The target is cobalamin synthesis protein P47K from Betaproteobacteria, possibly a single domain of it.

Target sequence: MHHHRDDIHSFVFESERAFDPMKLERYIGSLTSVYGPDMLRYKGVLYLDGVDRRVVFQGVHMLAVSDALDPWGTRTPSSKIVFIGRNLPEEAICRGLATCLVR

Starting nanobody, numbered sequentially along the chain: QVQLQESGGGLVQAGGSLRLSCAASGGNVPFNFMGWFRQAPGKEREFVAASSRILGVTYYADSVRGRFTISRDNAKNTVYLEMNSLKPEDTAVYYCAATAGPIEDPADPNEYDFWGQGTQVTVSS

Predicted starting complex, target first:
């Protein structure tokens, strides 16, 4: 069977609900462990419960970094994460992220 | 085999500053949490600060909040503790701690799998 080159595709997760930082830390760790080789790039701004600053999150494969930016200020806090990769299960990843939200 | 190596300790006047470093070597396992504990003579080891790997969320003991800053360089597997406005009460051996596993309480020393040998910080009045 020939190995067909799979297309690179992207998808976005967005939410105005805050993430629980501990749950999100665990989920992203699991996500990068399972899908890291196929996650070519992921990047986003995170709204974390208990953190008044915008947190940038980005990575390539299994390597991820984050940094705290300026405060949200007058902006409505929200998270937006872009995933770029090969054969990523978009619905499963987005459902997993949703389980890390607080109300 | 994982090794944690602390550096940056020493003698400093009250009100002064020090920067501790802790480099991890001997393994390729990313640590979900790295942090600092301290132990003064005749006292139990107490939590100082910790930082998560992916999100960089920081946790501080009340006694150091606003004076100490923890940070990480994940590319170097290194955690730092910038200590400002030091007090004689901060005198202790400072230990670096790390774990690759999940953590429920960053302040609980039993949650950390790897420990450094410690570095002495002495704050004179």
């Amino acid at each position: 069977m020939h190995h067909h080159r799979d297309d690179i595709h992207s998808f976005v997760f967005e939410s105005e609900r805050a993430f629980d930082p501990m749950k999100l830390e665990r989920y992203i760790g699991s996500l990068t462990s399972v899908y890291g080789p196929d996650m070519l790039r992921y990047k986003g701004v995170l709204y974390l419960d208990g953190v008044d600053r915008r947190v940038v999150f980005q990575g390539v494969h299994m390597l991820a970094v984050s940094d705290a930016l300026d405060p949200w200020g007058t902006r409505t806090p929200s998270s937006k994460i872009v995933f770029i990769g090969r054969n990523l299960p978009e619905e499963a990843i987005c459902r997993g992220l949703a389980t890390c939200l607080v109300r | 085999q994982v090794q944690l190596q602390e550096s940056g300790g020493g003698l400093v006047q009250a009100g002064g500053s020090l920067r501790l470093s802790c480099a991890a070597s001997g393994g390729n396992v990313p640590f979900n949490f790295m942090g600092w504990f301290r132990q003064a003579p005749g006292k139990e080891r107490e939590f100082v600060a910790a930082s998560s790997r992916i999100l960089g969320v920081t946790y501080y003991a009340d006694s150091v909040r606003g004076r100490f800053t923890i940070s990480r360089d994940n590319a170097k597997n290194t955690v730092y503790l910038e200590m400002n406005s030091l007090k004689p009460e901060d005198t202790a051996v400072y230990y670096c701690a790390a774990t690759a596993g999940p953590i429920e309480d960053p302040a609980d020393p039993n949650e950390y799998d790897f420990w450094g040998q410690g570095t002495q910080v002495t704050v004179s009045s």

All structures and outcomes here were computed, and none was measured in an experiment.

The first mutant was F33->L + L55->F + D105->Y. Binder F33 in CDR1 had rested on target M22, and L55 in CDR2 on target P21, L24, E25 and L48, while D105 in CDR3 had no lasting contact. The computed outcome was positive for binding, and this became the working design. F55 lay against target L24, E25, L46, F57 and S66, while L33 left M22 and Y105 stayed free. The ring plausibly suited this largely hydrophobic patch, though the mutations were not separated here.

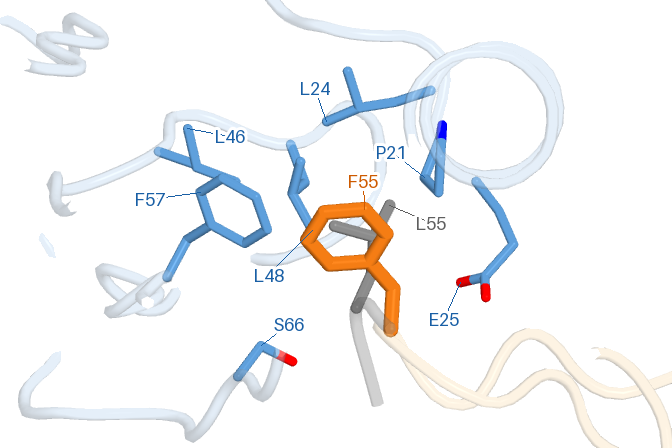
L55->F beside target L24, E25, L46 and F57, with the old side chain gray, the new one orange and target residues blue. Here and below, any dashes link polar atoms that lie close in one sampled model; the text counts only contacts that most of the models share.

P30->S + I54->V changed a CDR1 residue with no stable contact and a CDR2 residue packed against target E25, I28, F57 and A64. The predicted effect on affinity was detrimental. V54 kept the backbone hydrogen bonds to target E25 and S66 but no longer reached I28. The shorter side chain may explain the loss, as may removing a proline that stiffened CDR1.

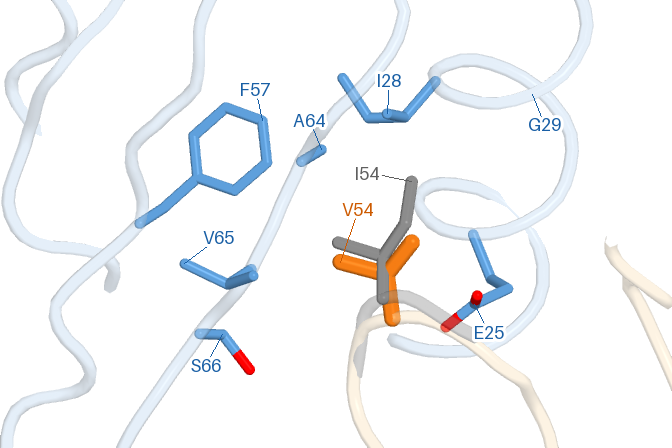
I54->V with target E25, I28, F57 and A64.

N110->D altered a CDR3 residue that made no lasting contact. Relative to the working design, modelled affinity was neither raised nor lowered, and the mutation was dropped. D110 also stayed off the target, which probably left its charge with little influence.

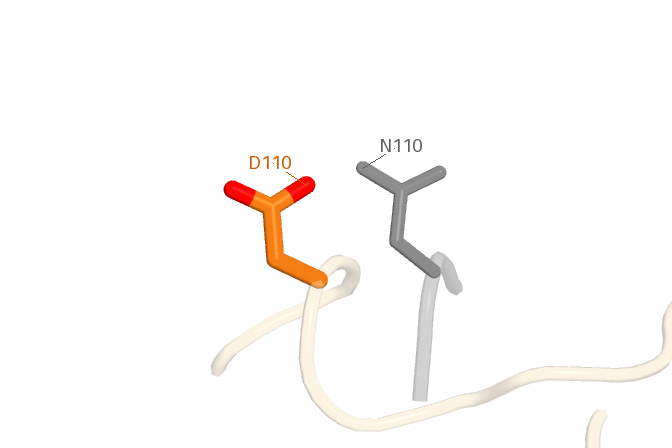
N110->D, with no target residue near enough to draw.

F55->L removed the ring lying against target L24, E25, L46, F57 and S66. In the prediction, this seemed to hurt binding. Leucine touched I28 but lost L46, and binder I54 lost target F57. This single reversion supported a contribution from F55 to the first gain, probably through fuller packing.

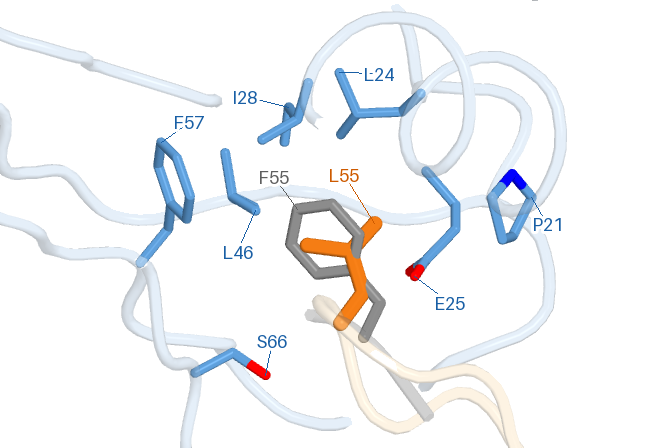
F55->L with target L24, I28, L46 and F57.

When A107->P was introduced at a CDR3 position with no steady target contact, predicted binding improved, and the mutant became the working design. P107 made no steady contact either. Proline may have stabilized the loop, but the contacts did not explain the gain.

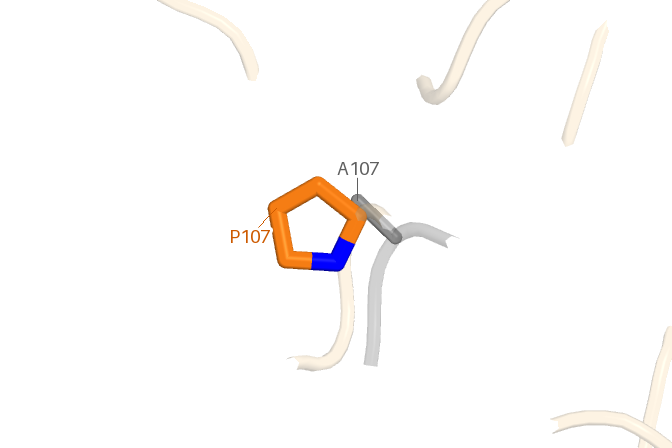
A107->P, with no target residue within drawing range.

F55->L was tried again on this background, where the ring also touched target L48. The computed outcome was negative for binding. Leucine packed only against L24 and E25, and binder R53 and I54 both lost target A64. The ring therefore appeared to help seat its neighbors too.

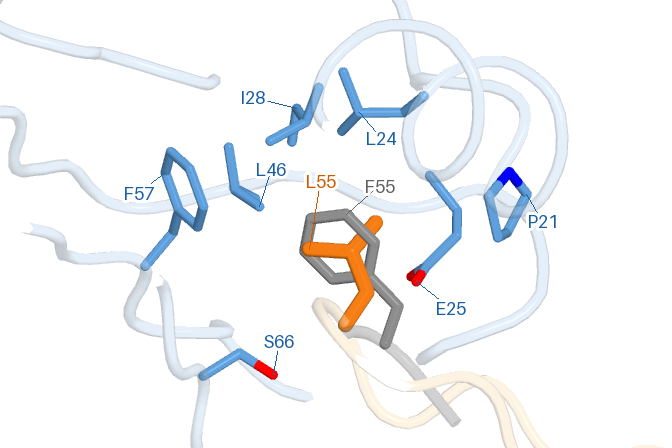
F55->L with target L24, E25, L46 and F57.

S52->N + I54->N replaced a CDR2 serine hydrogen-bonded to target E25 and the isoleucine against target I28, F57 and A64. The expected effect on affinity was severely detrimental. No reliable bound arrangement emerged. Asparagine could have crowded E25 at position 52 or placed a polar group against hydrophobic surface at 54.

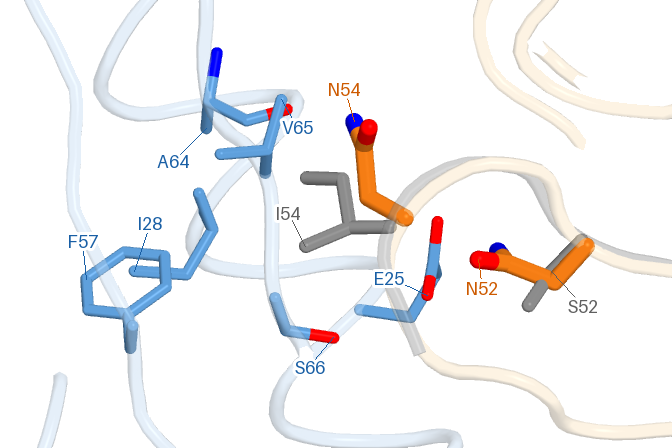
S52->N + I54->N overlaid on the earlier pose, with target E25, I28, F57 and A64.

R53->F replaced a CDR2 arginine that hydrogen-bonded through its backbone to target E25 and through its side chain to the backbone of target A64. Modelled affinity was sharply lowered, and the binder could not be placed with confidence. Phenylalanine lacks both the charge and the hydrogen-bond donors of arginine, either of which may have mattered.

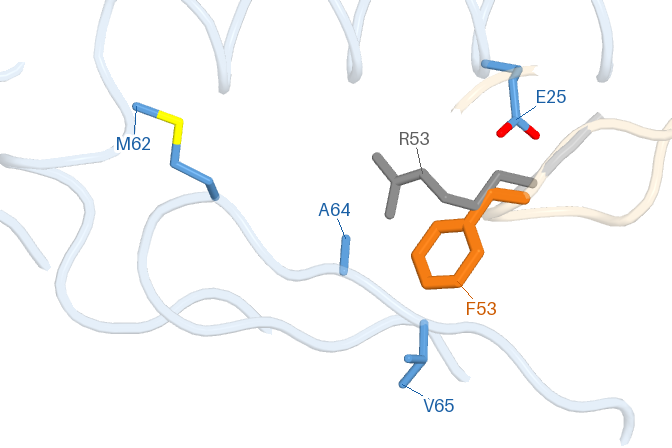
R53->F with target E25, M62 and A64.

S52->N + R53->S changed both the serine bonded to target E25 and the arginine bonded to E25 and A64. This seemed to hurt predicted binding badly. The complex was again too uncertain to read. Serine was probably too short to stand in for arginine, but N52 could also have been responsible.

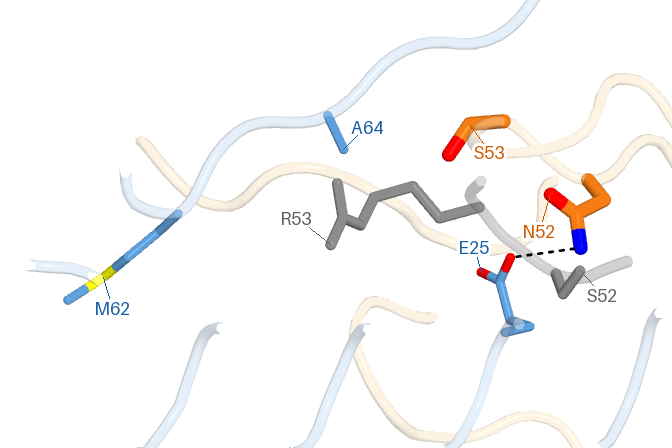
S52->N + R53->S with target E25, M62 and A64.

In L33->F + V57->L + A100->T, only binder V57 of CDR2 had been in steady contact, against target P21 and M22. With these introduced, predicted binding held steady, and the working design was kept. L57 retained the valine's partners, binder F33 and P106 picked up M22, and T100 stayed free. R53 lost target A64 and F55 lost target L48, so gains and losses may have cancelled.

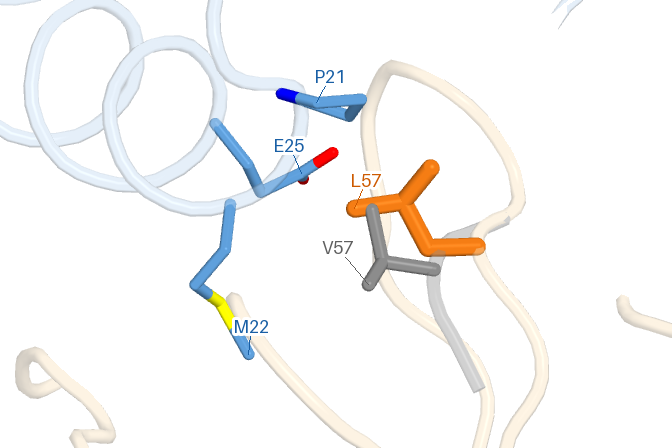
V57->L with target P21, M22 and E25.

V57->W enlarged the same binder side chain over target P21 and M22. The computed outcome was strongly negative for binding. Tryptophan left M22 for E25 and L48, F55 lost L48, and R53 traded target A64 for T32 and M62. The bulky indole apparently shifted the loop, and the new contacts did not compensate.

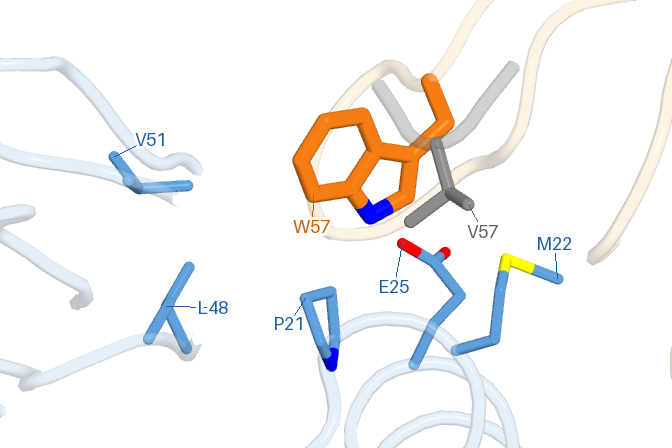
V57->W with target P21, M22, E25 and L48.

I103->Y + Y105->S changed CDR3, where I103 made a backbone hydrogen bond to target R26 and Y105 had no steady partner. The predicted effect on affinity was heavily detrimental. Y103 only grazed target E25 and R26, and S105 stayed free. Losing the backbone bond was a plausible cause, though Y105 may have supported the loop.

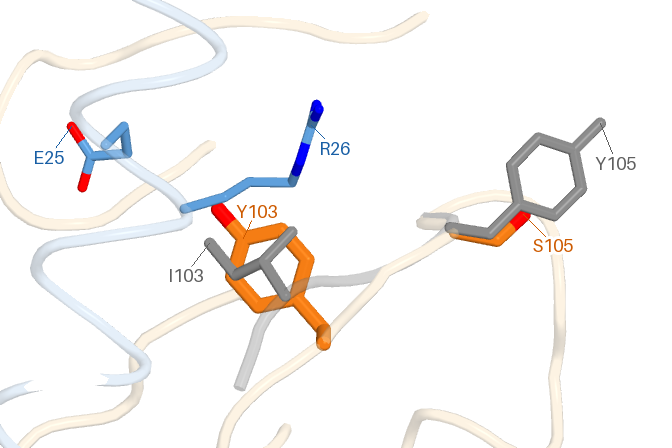
I103->Y + Y105->S near target E25 and R26, with the old binder overlaid on the new pose.

N32->D + F55->R altered a CDR1 residue that brushed target E25 and the ring against target L24, L46, L48 and F57. Modelled affinity fell steeply, and no dependable pose was found. Arginine would have brought charge into a hydrophobic patch, while D32 might have repelled E25.

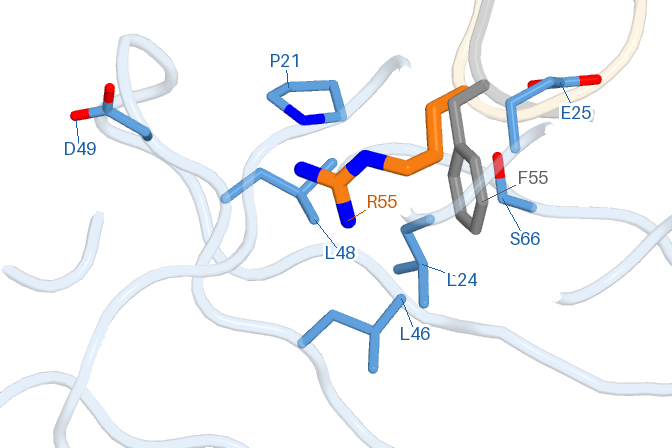
F55->R overlaid on the earlier pose, with target L24, E25, L46 and L48.

F55->Y added only a hydroxyl to the ring on that patch. In the prediction, it seemed to hurt binding greatly, leaving the binder's placement uncertain. The hydroxyl may have lacked room or a polar partner there.

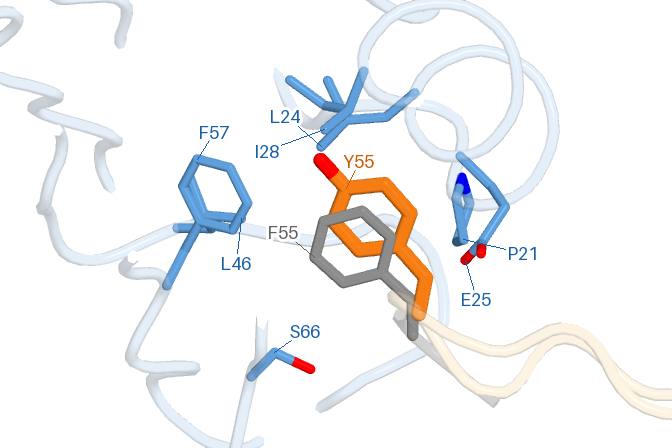
F55->Y overlaid on the earlier pose, with target L24, I28, L46 and F57.

When S52->T was introduced at the serine bonded to target E25, predicted binding improved, and this became the working design. Threonine kept the hydrogen bond and added packing on target M22, which binder I103 now touched too. Its methyl group probably filled space while leaving the hydroxyl in place.

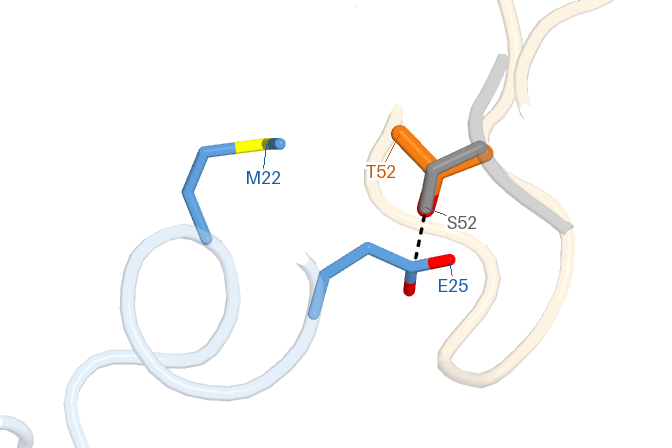
S52->T with target M22 and E25.

T52->N replaced that threonine, with its contacts to target M22 and E25. The computed outcome was strongly negative for binding, with no trustworthy complex. The longer amide presumably could not reproduce the hydroxyl's geometry, suggesting that N52 alone could have accounted for the earlier paired losses.

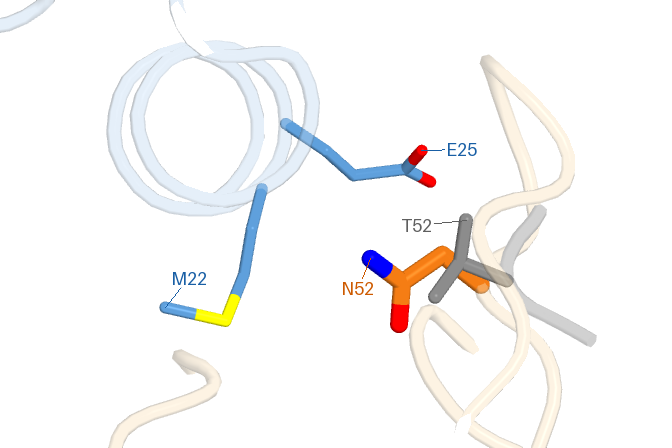
T52->N with target M22 and E25.

F55->Y was revisited with T52 present, the ring still lying against target L24, L46, L48 and F57. The expected effect on affinity was severely detrimental. This time tyrosine was placed, keeping most partners and exchanging L48 for I28. Its hydroxyl made no hydrogen bond to the target, consistent with a cost for burying it.

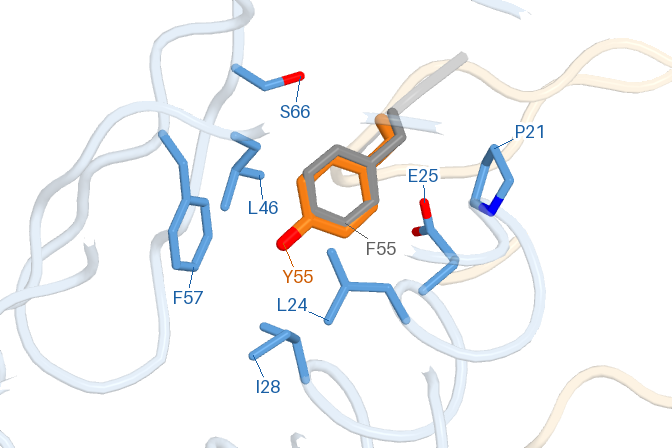
F55->Y with target L24, I28, L46 and F57.

Y59->L + A100->T changed a CDR2 tyrosine resting on target M22 and a CDR3 alanine with no lasting contact. Modelled affinity was raised, and both mutations entered the working design. L59 kept M22 and T100 stayed free, while F55 lost target L48 and I103 lost M22. The contacts did not explain the gain, and neither mutation was tested alone.

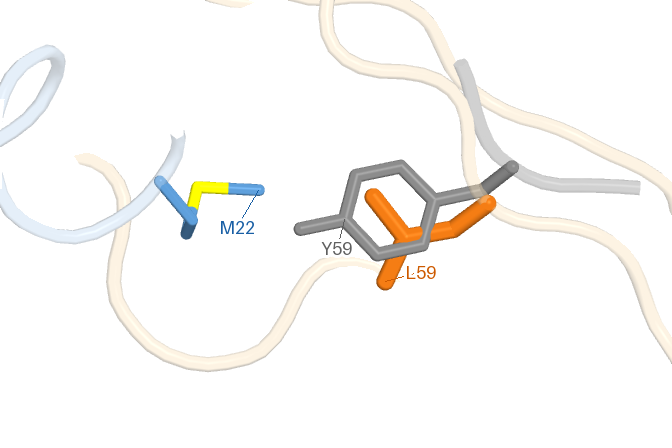
Y59->L with target M22.

I54->F + F55->W enlarged both residues on the hydrophobic patch, where I54 touched target I28, F57 and A64, and F55 touched target L24, L46 and F57. This seemed to hurt predicted binding badly. F54 kept the isoleucine's partners, and W55 spread further, adding hydrogen bonds to target P21 and E25, but binder L59 lost M22. The pair may have overfilled the site despite the richer contacts.

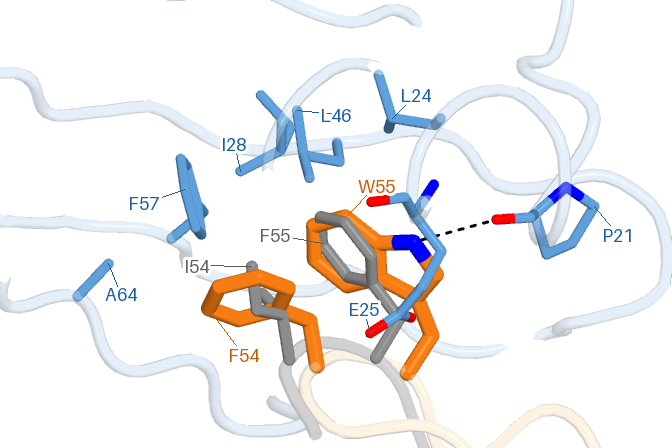
I54->F + F55->W with target P21, L24, I28, L46 and F57.

The best design carried F33->L + S52->T + L55->F + Y59->L + A100->T + D105->Y + A107->P. It was predicted to bind far better than the start, with a confidently modelled interface.

Final sequence: QVQLQESGGGLVQAGGSLRLSCAASGGNVPFNLMGWFRQAPGKEREFVAASTRIFGVTLYADSVRGRFTISRDNAKNTVYLEMNSLKPEDTAVYYCAATTGPIEYPPDPNEYDFWGQGTQVTVSS

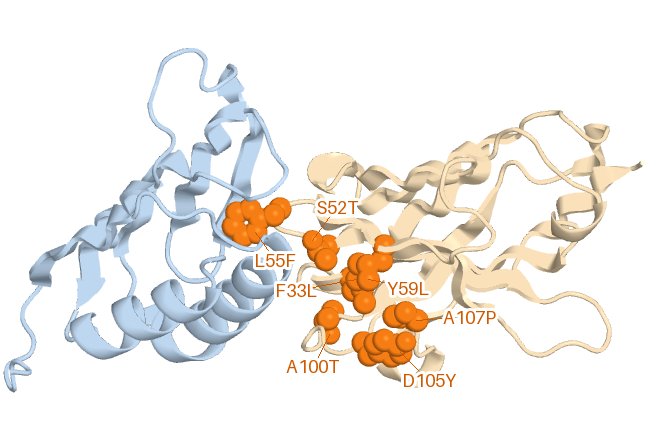
The final complex, with the target pale blue, the binder pale orange and the mutated side chains as orange spheres.

The predictions favored an interface carried by CDR2 and organized around target E25, which accepted a hydrogen bond from binder T52 and bonded to the backbone of residues 53 to 55. Position 52 did best with a small hydroxyl-bearing side chain, threonine above serine, and position 53 with arginine. The hydrophobic patch of target L24, I28, L46, F57 and A64 favored isoleucine at 54 and phenylalanine at 55. Modest aliphatic residues at binder 57 and 59 covered target P21 and M22. In CDR3, the backbones of I103 and E104 bonded to target R26, and proline at 107 helped without steady contact.

The predictions argued against asparagine at 52, phenylalanine at 53, leucine or tyrosine at 55, and tryptophan at 57. Replacements at 54 and 103, and arginine or tryptophan at 55, also fared poorly, though only in combinations. Close fit appeared to matter more than added bulk or extra contacts.